A nanobody against the ARL14 effector protein-like protein of Hydra vulgaris

Our target was the ARL14 effector protein-like protein from Hydra vulgaris, or possibly a single domain of it, and our binder was a 126-residue nanobody.

Target sequence: MNKILCTVGILSNDQSHKMVYTKSIGLKDLSSYSEKDRNLLLWRSGLSILNVNVKICLHHEQILLNRFANSQKNCIDPFKKHTTNINGGLREIDIQLAKDMCSIGIKTTPGFKMCPSCRKELVKK

Starting nanobody: QVQLVESGGGSVQAGGSLRLSCAASGNTLTVFAIGWFRQAPGKEREGVAALMLIGQTPYYADSVKGRFTVSLDNAKNTVYLQMNSLKPEDTALYYCAAWVSRDGLPPLDARAYQYWGQGTQVTVSA

The site on the target combined helical residues, among them L11, N39, L42, W43, K99 and C102 to I104, with loop stretches at G46 to N51 and G105 to K107. Numbering runs sequentially along each chain and follows no antibody scheme. Every structure and every effect on binding was computed, and none was measured. Each trial modified the best design so far, which we will call the working design. At the outset, the nanobody had no reliable placement on the target.

Trial 1. With L29N/F32L in CDR1 and Y59M in CDR2, predicted affinity fell. Neither this variant nor the starting nanobody could be placed with confidence, so there were no contacts to explain the difference. We kept the starting sequence.

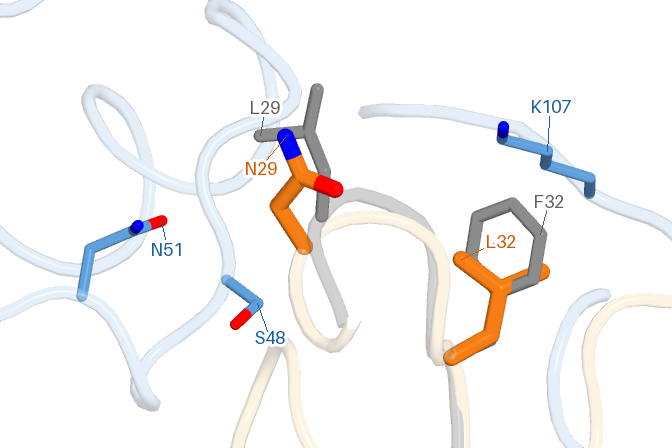
L29N and F32L near target S48, N51 and K107, with the old binder laid onto the new pose, old side chains gray, new ones orange and target residues blue. Throughout, dashed lines are the polar contacts of just the one model drawn; a bond that most other predictions lack is treated as absent in the text.

Trial 2. The CDR1 pair T28L/L29T raised predicted affinity. The nanobody now had a defined position, in which its L28 rested against target L50 and its T29 made a backbone-to-backbone hydrogen bond with target S48. Leucine against leucine is a natural hydrophobic match, and threonine favors the extended backbone that such pairing often needs. Either substitution might have been responsible, and both went into the working design.

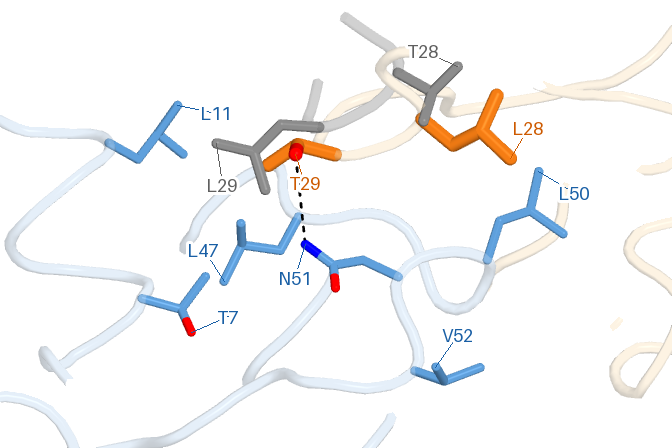
T28L and L29T among target L11, L47, L50 and N51.

Trial 3. Predicted affinity fell with R102I/P106A in CDR3. Binder R102 had hydrogen-bonded to the backbone of target W43 and, through its own backbone, to target K107, while binder P106 had lain against target G105. The variant had no dependable placement. Isoleucine cannot donate a side-chain hydrogen bond, which offered a possible reason, although the proline had changed too.

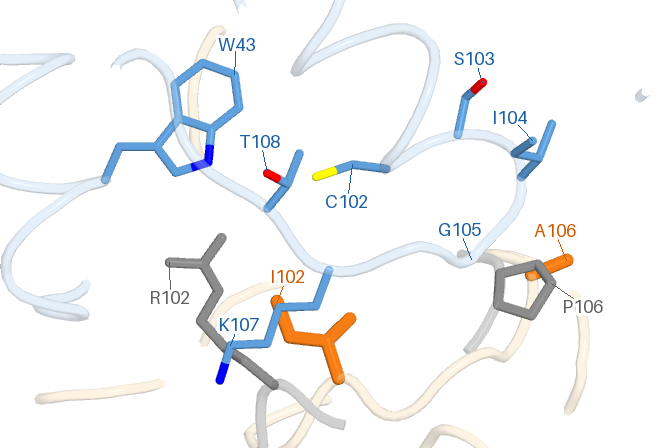
R102I and P106A near target W43, G105 and K107.

Trial 4. F32I/T57V, in CDR1 and CDR2, brought a large fall in predicted affinity. Binder T57 had leaned on target K99, binder F32 had lacked a consistent partner, and afterward the binding position was uncertain. Valine has nearly the shape of threonine, so the contacts explained little. The lost hydroxyl might have mattered, or the phenylalanine might have been supporting the nanobody's own loops.

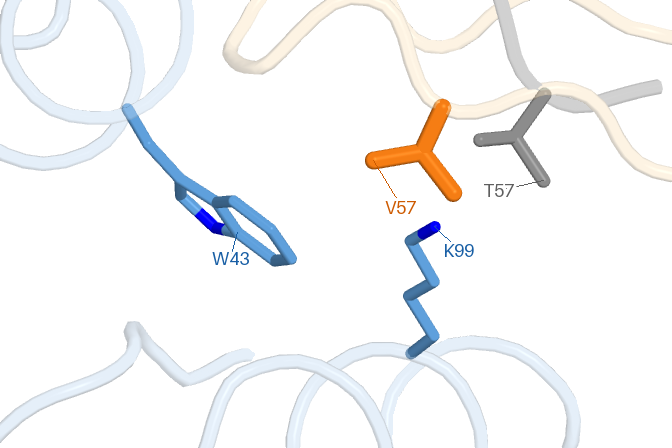
T57V beside target W43 and K99.

Trial 5. When L28P/Y59W/R102Q altered all three CDRs, predicted affinity fell steeply. Binder L28 had met target L50, binder Y59 had hydrogen-bonded to the backbone of target K99 while resting on target S103, and binder R102 had engaged target W43 and K107. No trustworthy arrangement remained. Proline constrains the backbone, tryptophan lacks tyrosine's hydroxyl, and glutamine is shorter than arginine and uncharged, so any of them could have contributed.

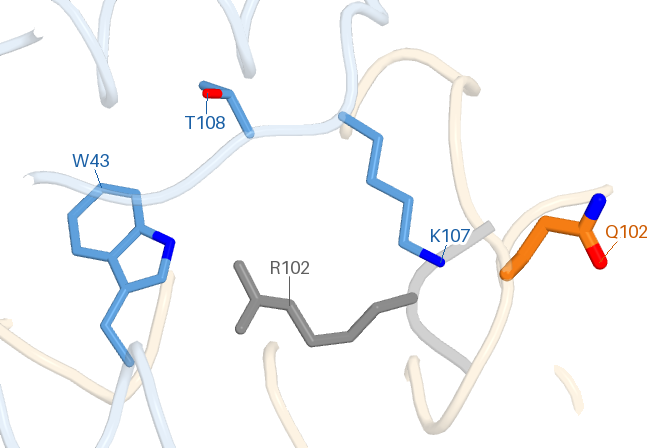
R102Q near target W43 and K107, with the variant laid onto the earlier design's pose.

Trial 6. T57Y in CDR2 with P107Q in CDR3 left predicted affinity about level. The nanobody shifted: its position 57 moved from target K99 to target C102, and its position 107 exchanged packing on target S103 for a glancing contact with target G105. Binder F32 settled onto target G46, L47 and S48. Meanwhile, binder T29 lost its bond to target S48, binder T30 left target L11, and binder I54 left target N39. Gains and losses apparently balanced, and the working design stayed as it was.

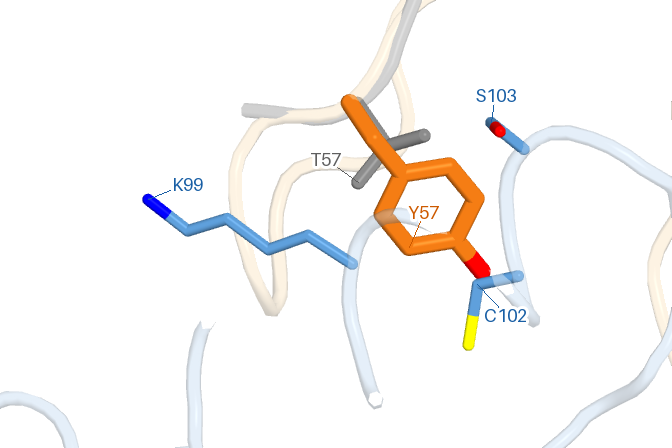
T57Y near target K99, C102 and S103, with the old binder laid onto the new pose.

Trial 7. The single CDR2 substitution Q56E made little difference to predicted affinity. Neither the glutamine nor the glutamate kept up any contact with the target, so the added negative charge presumably had nothing to pair with or repel. We retained Q56.

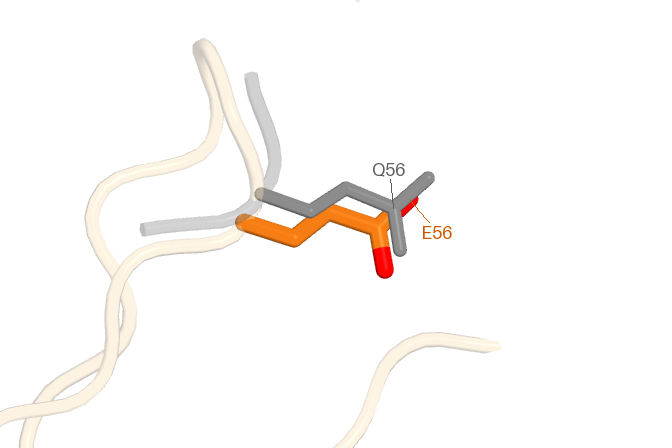
Q56E, with no target residue close enough to be drawn.

Trial 8. A large fall in predicted affinity followed G55R/Y59G/L105V, which spanned CDR2 and CDR3. Binder G55 had grazed target N39, binder L105 had grazed target G105, and binder Y59 had engaged target K99 and S103. The variant could not be positioned reliably. Glycine removed both the ring and the hydroxyl at position 59, while arginine brought bulk and positive charge near target K99. Both were plausible causes, but neither was tested alone.

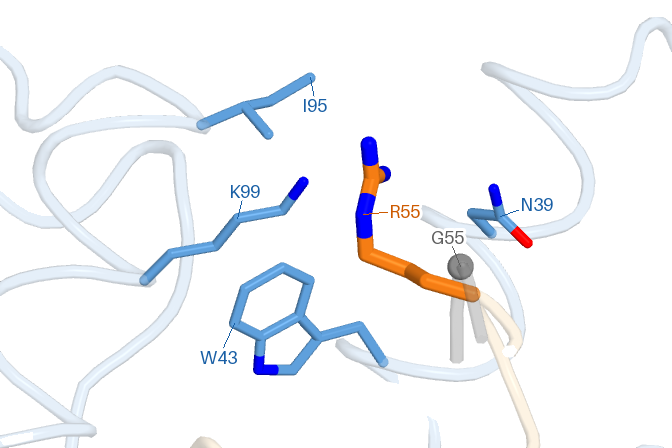
G55R near target N39, W43, I95 and K99.

Trial 9. Predicted affinity held roughly steady with L105P/P106G in CDR3. The new binder P105 brushed target I104 and G105, much as the leucine had brushed G105, while position 106 lost its packing on that glycine. Target K107 gave up its bond to the backbone of binder R102 and gained a salt bridge with binder D103. This stretch seemed able to trade contacts at little cost, but we did not carry the pair forward.

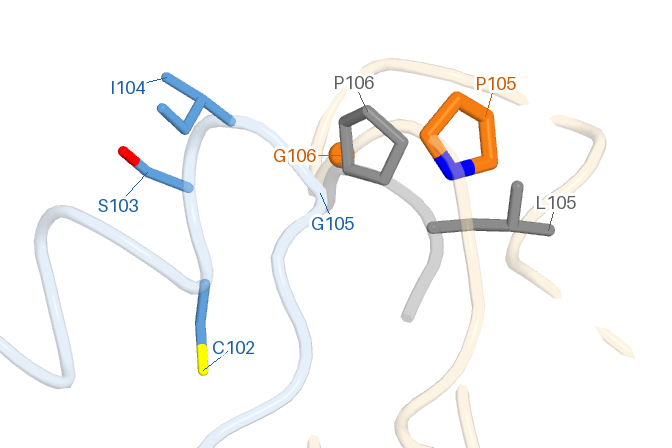
L105P and P106G along target C102, S103, I104 and G105.

Trial 10. T57R, made alone in CDR2, lowered predicted affinity. The threonine had rested on target K99, and with arginine the placement became unreliable. Size alone seemed an unlikely reason, since tyrosine had been accommodated here alongside P107Q, albeit with a shift. Repulsion between the arginine and the target's lysine was a reasonable inference.

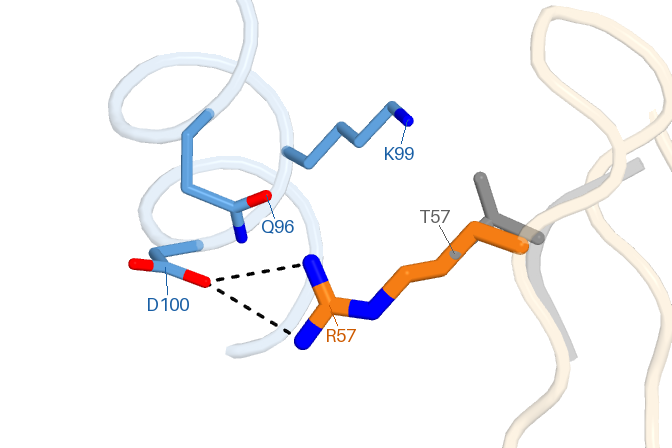
T57R near target Q96, K99 and D100.

Trial 11. With I54S/G55P in CDR2 and W99R in CDR3, predicted affinity rose sharply. Binder I54 had covered target N39, L42 and W43, whereas the smaller serine kept only L42. Binder position 55, previously just skimming target N39, now pressed a proline ring against target N39, W43 and K99. Binder R102 also gained packing on target G46, while binder position 99 had no lasting contact before or after. The serine may have made room for a proline that stiffened the loop and suited the tryptophan's flat face, though the credit could not be divided. All three substitutions joined the working design.

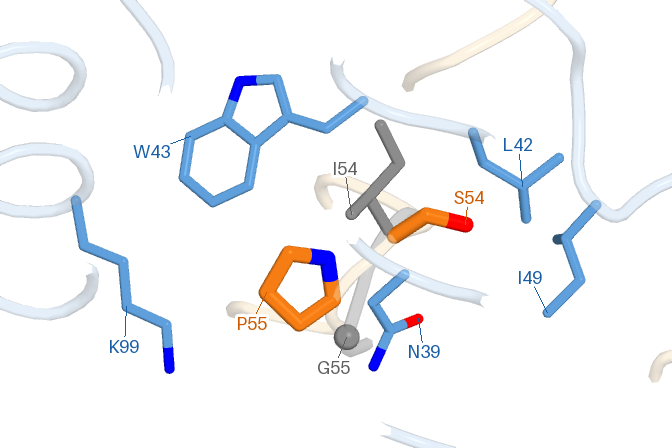
I54S and G55P among target N39, L42, W43, I49 and K99.

Trial 12. L53I/R102K, in CDR2 and CDR3, sent predicted affinity far down. Binder L53 had sat against target L50, and binder R102 against target G46 and K107, but the variant found no convincing position. Both substitutions looked conservative. However, isoleucine branches closer to the backbone than leucine, and lysine keeps arginine's charge without its broad, flat end, so shape may have mattered at either position.

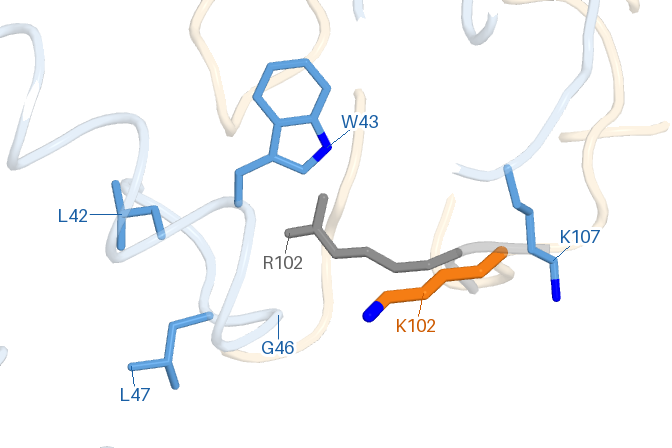
R102K near target L42, W43, G46, L47 and K107.

Trial 13. Predicted affinity fell heavily with L28Y/Y59R in CDR1 and CDR2. In the working design, binder L28 lay on target L50 and binder Y59 on target S103, and with both replaced the placement was in doubt. The tyrosine may have fitted poorly where a leucine had served, or the arginine may have been unwelcome beside the helix carrying target K99.

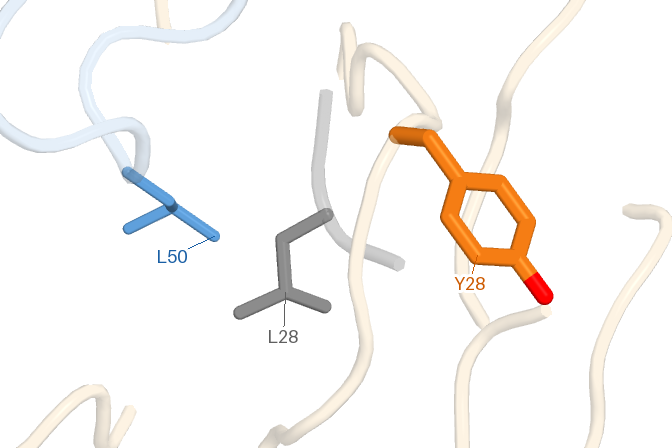
L28Y beside target L50, with the variant laid onto the earlier design's pose.

Trial 14. For L28F/G104M, in CDR1 and CDR3, the fall in predicted affinity was large. Binder L28 had contacted target L50, and binder G104 had passed lightly along target G105, I106 and K107. The variant had no secure position. A second aromatic residue at 28 had now appeared in a weaker design, but methionine might equally have crowded a spot where glycine let the two chains approach.

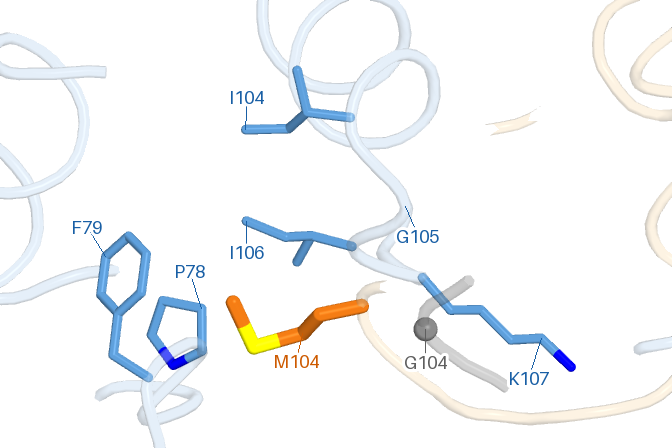
G104M near target P78, F79, G105, I106 and K107.

Trial 15. T29A/L53Y/P106W, one substitution in each CDR, made predicted affinity fall a long way. Binder T29 had paired its backbone with target S48, binder L53 had met target L50, and binder P106 had met target G105. Confidence in the arrangement disappeared. Alanine can still form a backbone bond, so the two large rings were natural suspects, although a change in CDR1's shape could not be excluded.

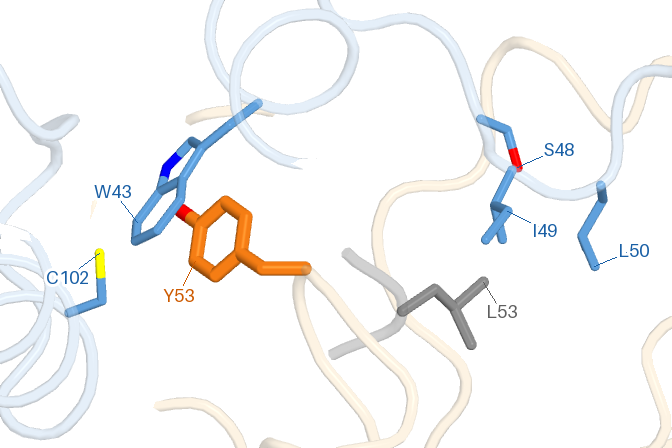
L53Y near target W43, S48, I49, L50 and C102, with the variant laid onto the earlier design's pose.

Trial 16. A33M, alone in CDR1, produced a large rise in predicted affinity. The alanine had made no regular contact, and the methionine only just reached target C102. The other gains lay in CDR2, where binder M52 now packed against target C102, and binder S54 hydrogen-bonded to target N39 and rested on target I49. The long, flexible side chain probably helped indirectly, by filling space beside CDR2 and seating that loop better. M33 entered the working design.

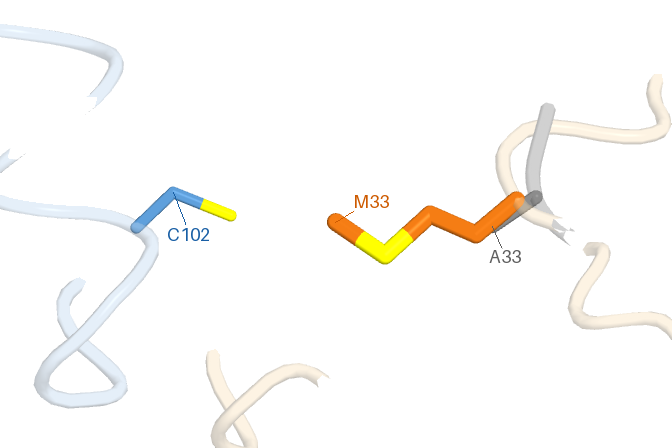
A33M beside target C102.

Trial 17. With P106D in CDR3, predicted affinity was essentially unchanged. The proline's packing on target G105 gave way to faint contacts along target C102 to G105. Together with the glycine of trial 9, this suggested that proline was not essential here, and that R102I might have been the costlier substitution in trial 3. We kept P106.

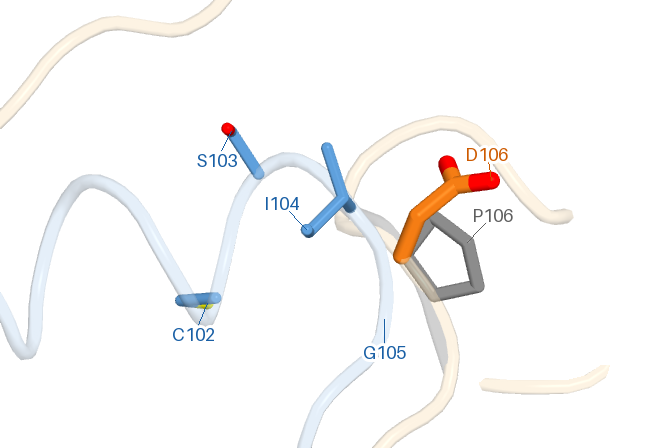
P106D along target C102, S103, I104 and G105.

The best design overall came from trial 16 and carried T28L/L29T/A33M/I54S/G55P/W99R. Its predicted affinity was far above that of the starting nanobody, and its modelled interface was confident.

Final nanobody: QVQLVESGGGSVQAGGSLRLSCAASGNLTTVFMIGWFRQAPGKEREGVAALMLSPQTPYYADSVKGRFTVSLDNAKNTVYLQMNSLKPEDTALYYCAARVSRDGLPPLDARAYQYWGQGTQVTVSA

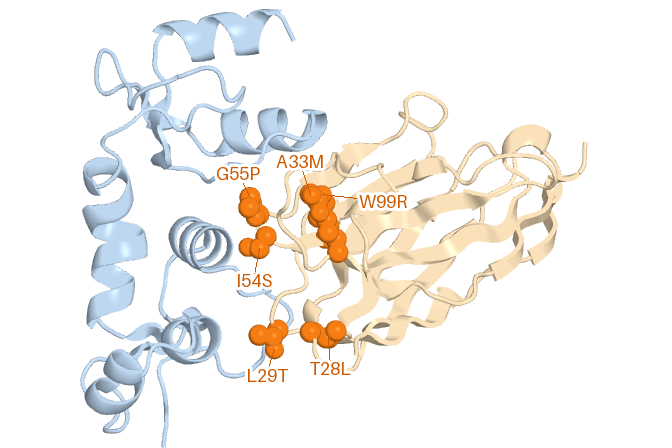
The final complex, with the target pale blue, the binder pale orange and side chains that differ from the start as orange spheres.

So what did this target want from a binder? Along the target's S48 to N51 loop, the predictions favored backbone hydrogen bonds, from binder T29 and V31, and aliphatic side chains around target L50, supplied by binder L28, V31 and L53. Binder T30 added contact with target L11.

Against the helices, they favored a compact CDR2, with a small polar S54 bonding to target N39 and a rigid P55 lying on target N39, W43 and K99. Binder M52 covered target W43 and C102, apparently helped by the methionine at 33. Binder T57 rested on target K99, and binder Y59 offered a hydrogen bond to that lysine's backbone and a ring for target C102 and S103.

In CDR3, the favored design used R102 to bond to the backbone of target G46, G104 to pair with the backbone of target I106, and P107 to cover target C102 and S103. Binder positions 56 and 106 each accepted an acidic residue without predicted benefit.

The predictions argued most directly against arginine at binder position 57, beside target K99. They also disfavored every variant that replaced binder L28, L53, Y59, R102 or G104, though those substitutions always came with others. The cautious reading was to keep leucines against target L50, preserve the tyrosine and arginine that reached the target's backbone, and avoid bulk where the two backbones met.